Side-chain replacements in a nanobody against a DUF3572 protein

The target is a DUF3572 domain-containing protein from Alphaproteobacteria: MDREKAEITALRALAYLAGNEKNLDRMMRETGIDPRDLATTGDSGEILAGILDFLLGHEDMLIDFCEHEKMDALTPARARRLLPGAPMEDY

The starting binder is this nanobody, numbered sequentially: EVQLVESGGGLVQPGRSLTLSCAASGFTFPPNLMGWYRQAPGKQRELVAAIVYNYIIKADSVKGRFTISRDNAKNSIYLQMNSLRPEDTALYYCAANEEVTQYIYWGQGTQVTVSS

Folding the sequences together gives this model.
Amino acid sequence: MDREKAEITALRALAYLAGNEKNLDRMMRETGIDPRDLATTGDSGEILAGILDFLLGHEDMLIDFCEHEKMDALTPARARRLLPGAPMEDY
Amino acid sequence: EVQLVESGGGLVQPGRSLTLSCAASGFTFPPNLMGWYRQAPGKQRELVAAIVYNYIIKADSVKGRFTISRDNAKNSIYLQMNSLRPEDTALYYCAANEEVTQYIYWGQGTQVTVSS
């Protein structure tokens, strides 16, 4: 897993959330990330990290995401560690 | 057969502009995720900009200078690069997801060189 693959994993996570209005709305409410503002605000790495943090905090969505994307269940956590602001003690 | 073909690279002076194009073909469904990555010699390939559905992500280093857009009728994305700097010198790759398999396809890359 490298930074490139971690970024792609997070972009796939955004696509998963954006494809389901309920999940996207929940992410926006809980994180304050607004996908409509992404082009003009924030560090892309921080935004992508926040999207993965949201999924990692919601096991039901995380499992569904990994099944939908045909992805190993540990991949989102591995990707998160390569993006800005990764917690050291929890991993 | 899925293909991504980049074009529009070249040698330009600092402060000038270039537009890159990426034409997609062979996808069963239009990709939901398309974007541009770049790799300078000896560096890791890094995200430049991506379109996910209608949402845009850009690297901080290119905000205010680069704009990504999509033309669905042509199955193409574009990268308008303004105020080019020597550090923008890299091989620029187009990437897109294949929705059925979730596989990420990559183009061959187009070279952008910014030099006096």

Every structure and outcome here is a computer prediction, and none is measured in a lab.

Problem: The binder's CDR3 residue Gln102 rests against target Glu69. What does Gln102 to Lys do?

Solution: Computed binding goes down sharply, and no reliable complex is modelled. Lysine beside glutamate looks attractive, so the contacts do not explain this. The starting design remains the parent, the running best on which each trial builds.

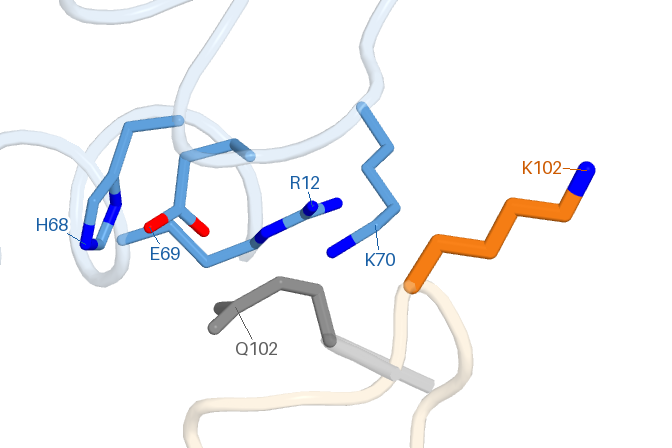
Gln102 to Lys is overlaid on the parent's pose, with the old side chain gray, the new one orange, and target Arg12, His68, Glu69 and Lys70 blue. Throughout, dashed lines are the polar contacts of just the one model drawn; only those that persist from model to model count as bonds in the text.

Problem: In CDR2, Tyr55 touches target Ala18, Leu24, Pro35 and Arg36. What if Tyr55 to Lys accompanies Gln102 to Lys?

Solution: Predicted affinity decreases greatly, with no dependable pose. Lys102 alone already does that, so this trial says little about position 55.

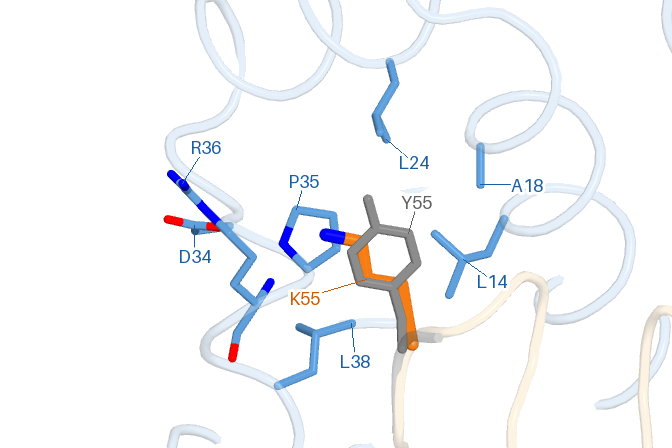
Tyr55 to Lys is overlaid on the parent's pose near target Ala18, Leu24, Pro35 and Arg36.

Problem: How does Tyr55 to Ala fare alone, facing those same four target residues?

Solution: Computed binding falls steeply, and the binder cannot be placed with confidence. A methyl group probably cannot span the surface that the ring covers.

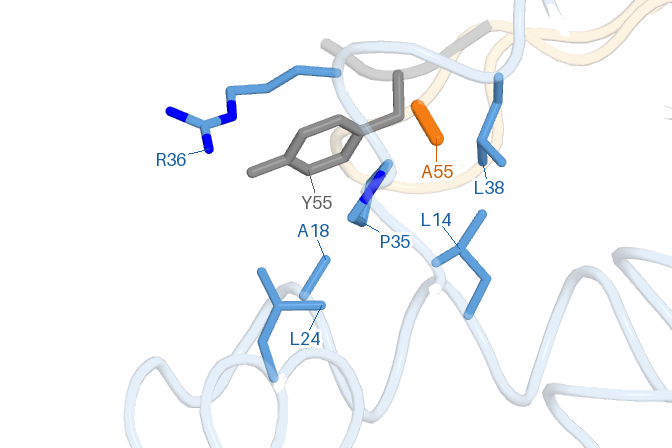
Tyr55 to Ala appears on the parent's pose beside target Leu24, Pro35 and Arg36.

Problem: In CDR3, Asn97 has no consistent partner, while Gln102 meets target Glu69. What about Asn97 to Leu with Gln102 to Lys?

Solution: Predicted affinity increases, and this becomes the parent. Leu97 lies against target Arg12, while Lys102 touches target His68 and Lys70 and forms a salt bridge with Glu69. Only Leu97 separates this from the first trial, so it may steady the loop where lysine can pair. Whether Lys102 itself helps is untested.

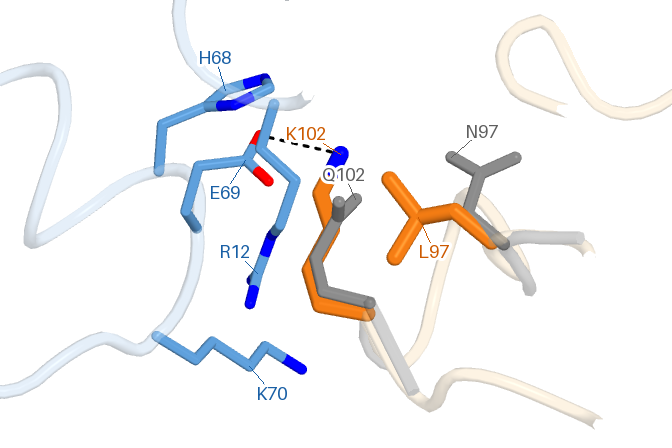
Asn97 to Leu and Gln102 to Lys are shown with target Arg12, His68, Glu69 and Lys70.

Problem: In CDR2, Tyr53 covers target Ala15, Ala18 and Gly19, and Ile57 meets target Leu11, Leu14 and Leu38. What follows from Tyr53 to Phe with Ile57 to Val?

Solution: Computed binding drops a long way, leaving no trustworthy pose. Valine may underfill the space among the leucines, but the two replacements cannot be separated.

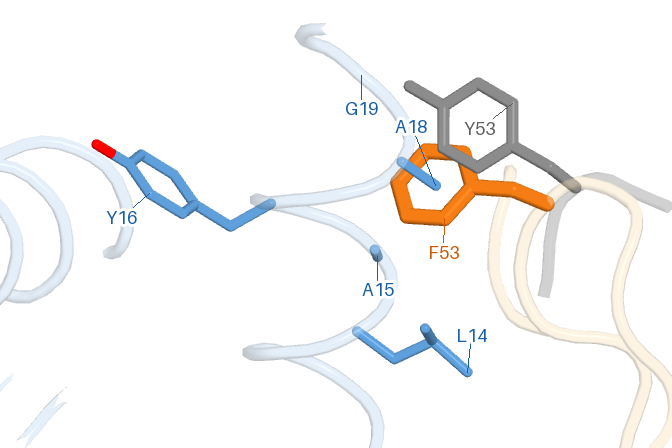
Tyr53 to Phe is laid onto the parent's pose near target Ala15, Ala18 and Gly19.

Problem: CDR2's Ile56 touches target Ala39, and their backbones share a hydrogen bond. What does Ile56 to Tyr change?

Solution: Predicted affinity decreases. Tyr56 touches target Leu38 instead, and the backbone bond disappears. The binder's Lys63 and Leu97 also lose target Gly42 and Arg12, respectively, suggesting that the ring shifts the fit.

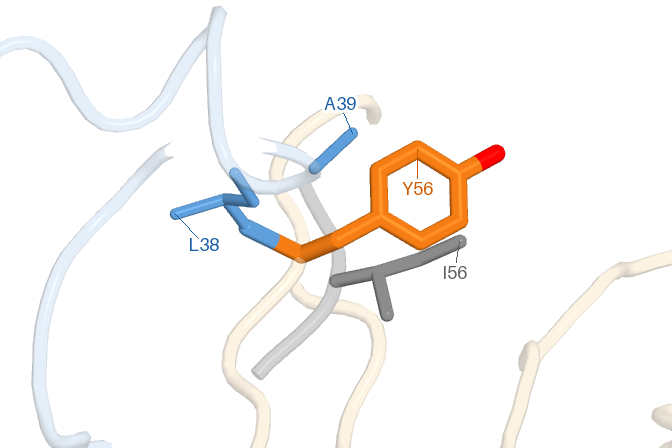
Ile56 to Tyr is shown beside target Leu38 and Ala39.

Problem: In CDR3, Thr101 grazes target Lys70, and Lys102 pairs with target Glu69. How do Thr101 to Glu and Lys102 to His fare together?

Solution: Computed binding holds about level, so the parent stays. Glu101 forms a salt bridge with target Lys70, and His102 hydrogen-bonds to target Glu69 and the His68 backbone. These gains may offset losing the old bridge and binder Ile56's hold on target Ala39.

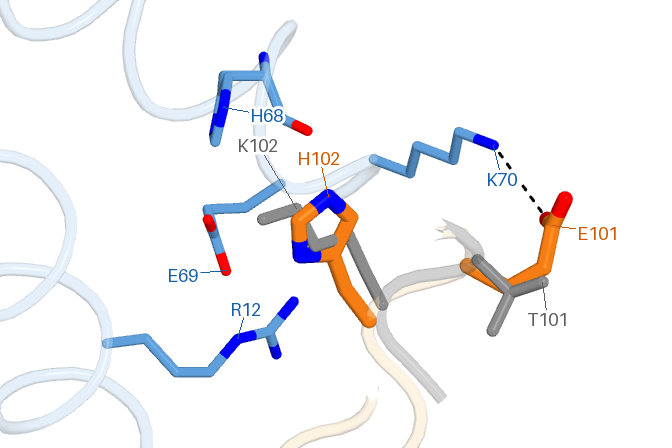
Thr101 to Glu and Lys102 to His appear with target His68, Glu69 and Lys70.

Problem: Ala50 in CDR2 sits against target Leu11. What happens with Ala50 to Phe?

Solution: Predicted affinity decreases sharply. Phe50 still touches that leucine, but binder Leu33 trades target Leu11 and Arg12 for Ala15, and binder Tyr37 loses target Ile8. The ring likely wedges its neighbours out of place.

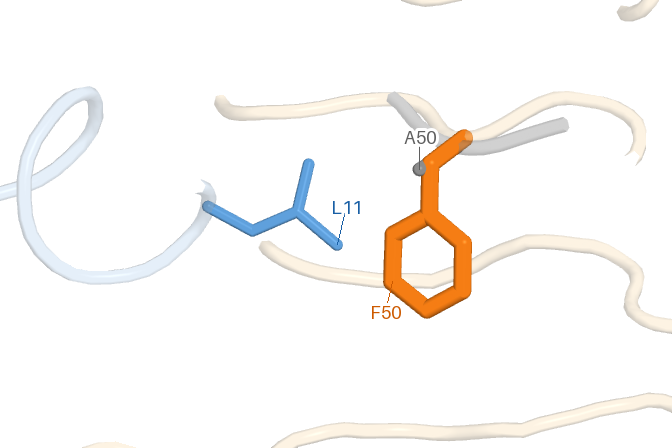
Ala50 to Phe is shown against target Leu11.

Problem: Tyr53 lies over the target helix around Ala15, and Ile56 holds target Ala39. What about Tyr53 to Met with Ile56 to Gln?

Solution: Computed binding goes far down, and the binder docks differently. Met53 meets target Leu38, while Gln56 has no stable partner. Neither replacement can be blamed alone.

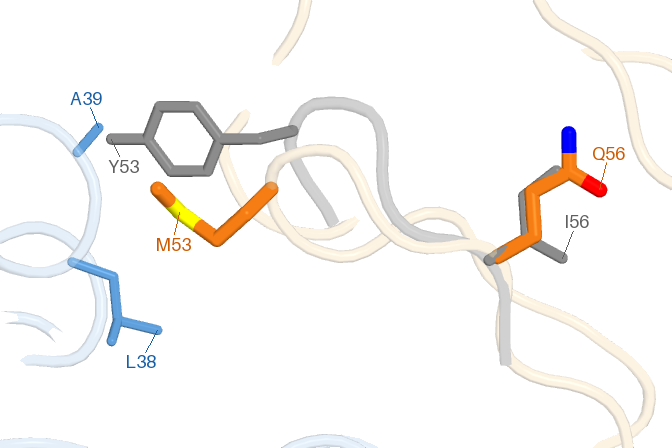
Tyr53 to Met and Ile56 to Gln appear near target Leu38 and Ala39, with the parent laid onto the new pose.

Problem: Tyr55 spans target Ala18, Leu24, Pro35 and Arg36. What is the effect of Tyr55 to His?

Solution: A large decrease in predicted affinity follows, with no credible pose. Like alanine, the smaller, more polar ring probably covers this mostly nonpolar patch poorly.

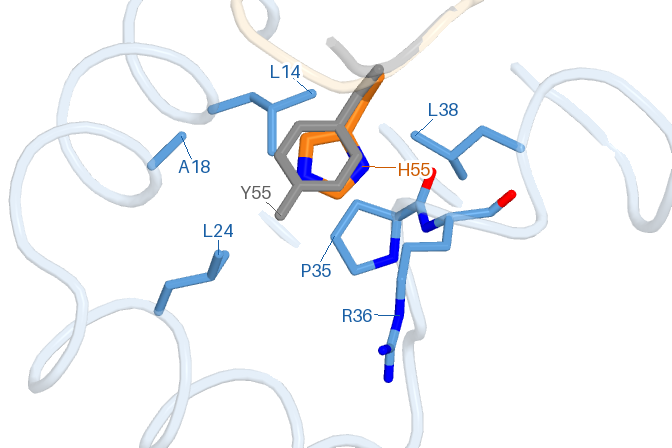
Tyr55 to His is overlaid on the parent's pose among target Ala18, Leu24, Pro35 and Arg36.

Problem: CDR2's Val52 nestles against target Leu14 and Ala15. How does Val52 to Leu compare?

Solution: Computed binding plunges, and the binder's placement becomes uncertain. Both residues are hydrophobic, so leucine's length or branching is the likely obstacle.

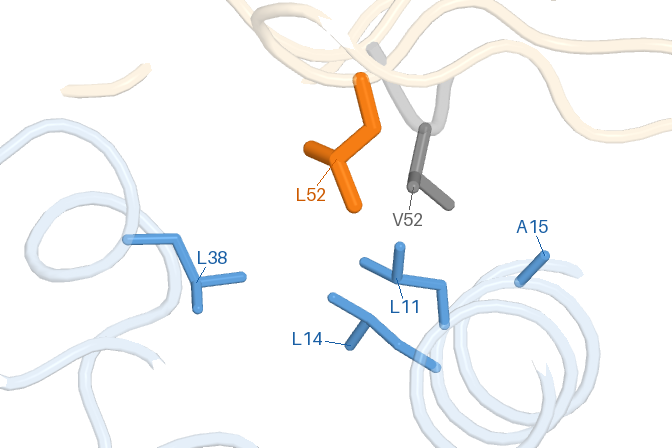
Val52 to Leu is shown with target Leu11, Leu14, Ala15 and Leu38.

Problem: Back opposite target Leu11, what does Ala50 to Tyr do?

Solution: Predicted affinity decreases heavily, and no reliable complex emerges. Together with phenylalanine, this suggests there is no room for a ring.

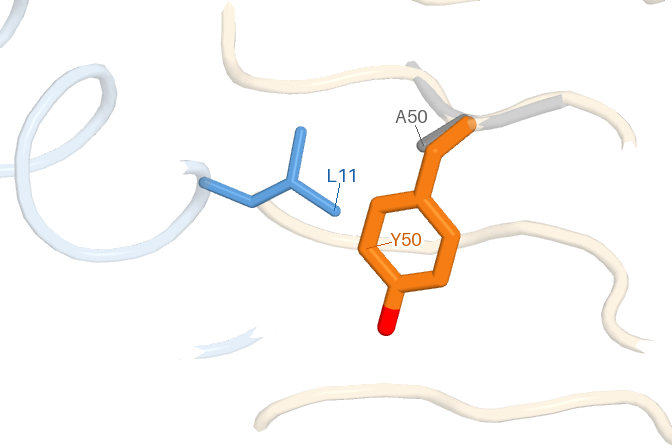
Ala50 to Tyr is laid onto the parent's pose beside target Leu11.

Problem: Ile104 in CDR3 contacts target Ile8. What comes of Ile104 to Tyr?

Solution: Computed binding goes up, and Tyr104 joins the parent. It touches the same isoleucine, while binder Tyr37 loses target Glu4. The ring may cover the helix more broadly, though the contacts alone do not explain the gain.

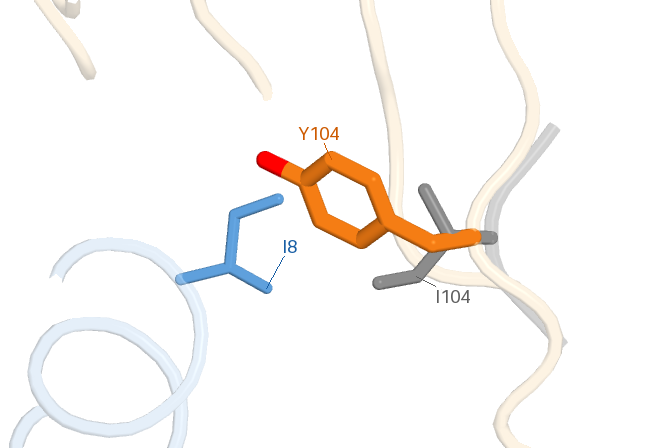
Ile104 to Tyr is shown against target Ile8.

Problem: Tyr53 rests on target Ala15, Ala18 and Gly19. How does Tyr53 to Glu fare?

Solution: Predicted affinity is about unchanged, and the parent keeps tyrosine. Glu53 still touches both alanines. Elsewhere, binder Lys58 and Lys63 gain contacts with target Ala39 and Leu38, respectively, while binder Ile57 loses target Leu11. A ring seems dispensable here.

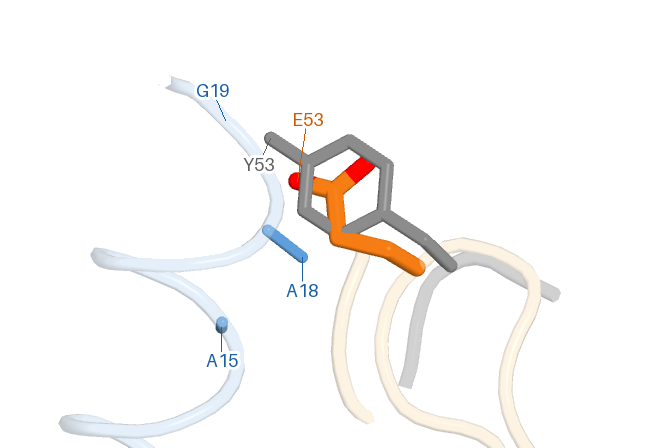
Tyr53 to Glu appears beside target Ala15, Ala18 and Gly19.

Problem: Val52 meets target Leu14 and Ala15, and Lys102 bridges to target Glu69. What if Val52 to Tyr comes with Lys102 to Tyr?

Solution: Computed binding goes down steeply, without a convincing pose. Crowding at 52 would fit the leucine trial, but removing the charge at 102 could also matter.

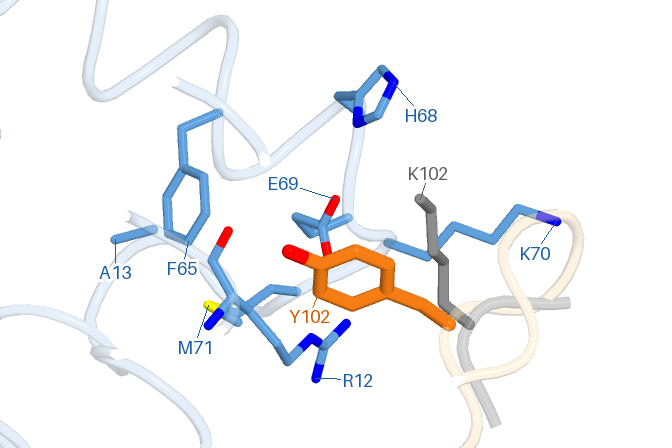
Lys102 to Tyr is overlaid on the parent's pose near target Arg12, His68, Glu69 and Lys70.

Problem: The backbone of CDR2's Lys58 hydrogen-bonds to target Ser44. What does Lys58 to Tyr bring?

Solution: Predicted affinity increases, giving a new parent. Tyr58 keeps that bond, leans on target Ala39 and bonds backbone to backbone with target Leu38. Framework Asp60 and Lys63 gain hydrogen bonds to target Ser44, although binder Ile57 loses target Leu14. The ring may help seat this stretch of backbone.

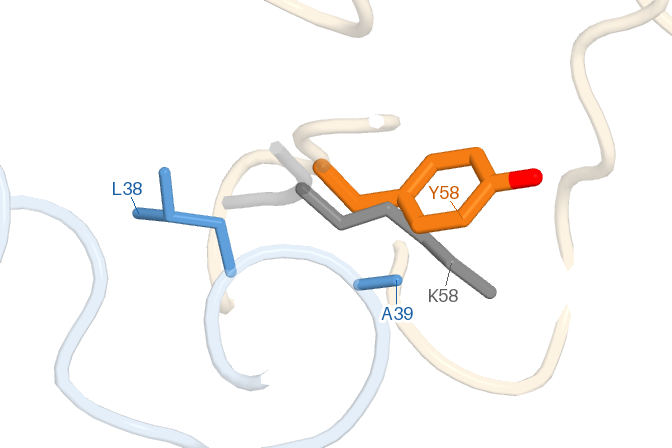
Lys58 to Tyr is shown with target Leu38 and Ala39.

Problem: Ile57 now touches target Leu11 and Leu38, while Lys102 reaches target His68, Glu69 and Lys70. What about Ile57 to Leu with Lys102 to Val?

Solution: Computed binding falls greatly. Leu57 moves to target Ser44 and Leu48, and Val102 touches target Glu69 and Lys70 without a salt bridge. Binder Tyr58 and Lys63 lose their hydrogen bonds to target Leu38 and Ser44, respectively. These polar losses may account for the fall.

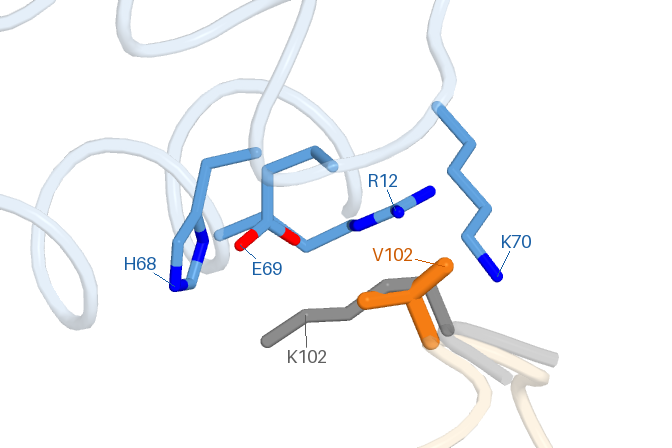
Lys102 to Val appears with target Arg12, His68, Glu69 and Lys70.

Problem: Ile56 and Tyr58 both lean on target Ala39. What follows from Ile56 to Phe with Tyr58 to Thr?

Solution: Predicted affinity barely moves, and the parent stands. Both side chains leave that alanine and binder Asp60 loses a bond to target Ser44, but the backbone bonds at 56 and 58 persist. Those may matter more than the side-chain packing.

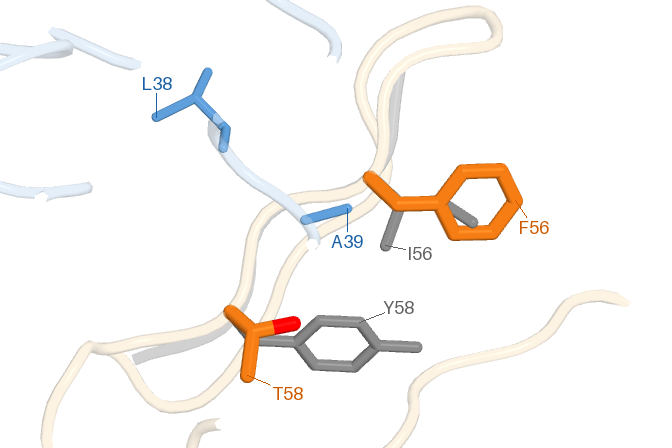
Ile56 to Phe and Tyr58 to Thr are shown beside target Leu38 and Ala39.

Problem: With Ile57 against target Leu11 and Leu38, what does Ile57 to Leu do alone?

Solution: Computed binding stays about the same, and isoleucine is retained. Leu57 keeps target Leu38 and exchanges target Leu11 for Leu48. The earlier paired loss therefore points to Val102, alone or in combination.

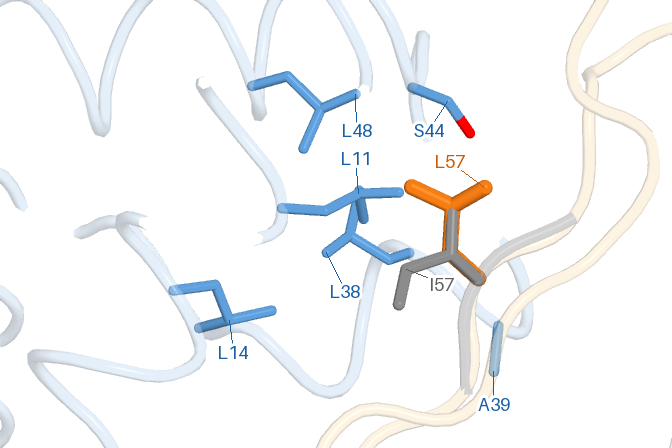
Ile57 to Leu appears among target Leu11, Leu38 and Leu48.

The best design carries Lys58 to Tyr, Asn97 to Leu, Gln102 to Lys and Ile104 to Tyr. Its interface is confidently modelled, and its predicted affinity is far above the start's: EVQLVESGGGLVQPGRSLTLSCAASGFTFPPNLMGWYRQAPGKQRELVAAIVYNYIIYADSVKGRFTISRDNAKNSIYLQMNSLRPEDTALYYCAALEEVTKYYYWGQGTQVTVSS

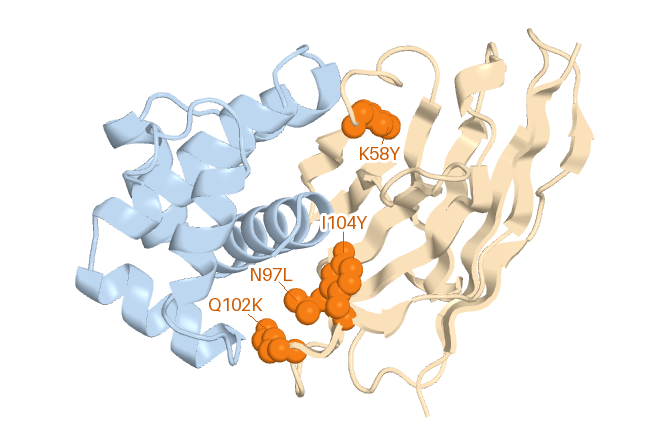
The final complex shows the target in pale blue and the binder in pale orange, with side chains that differ from the start as orange spheres.

The predictions favor a close hydrophobic fit along the target helix bearing Ile8, Leu11 and Ala15. On the binder, that means small Ala50, compact Val52, Tyr104 against target Ile8, and isoleucine or leucine at 57, with Tyr55's large ring over target Ala18, Leu24 and Pro35. Position 53 accepts glutamate as well as tyrosine.

Around that core, they favor backbone hydrogen bonds from binder positions 56 and 58 to target Ala39 and Leu38, with tyrosine preferred over lysine at 58. They also favor Leu97 against target Arg12, paired with a side chain at 102 that can bond to target Glu69. They argue against rings at 50, extra bulk at 52, smaller residues at 55, and Lys102 without Leu97.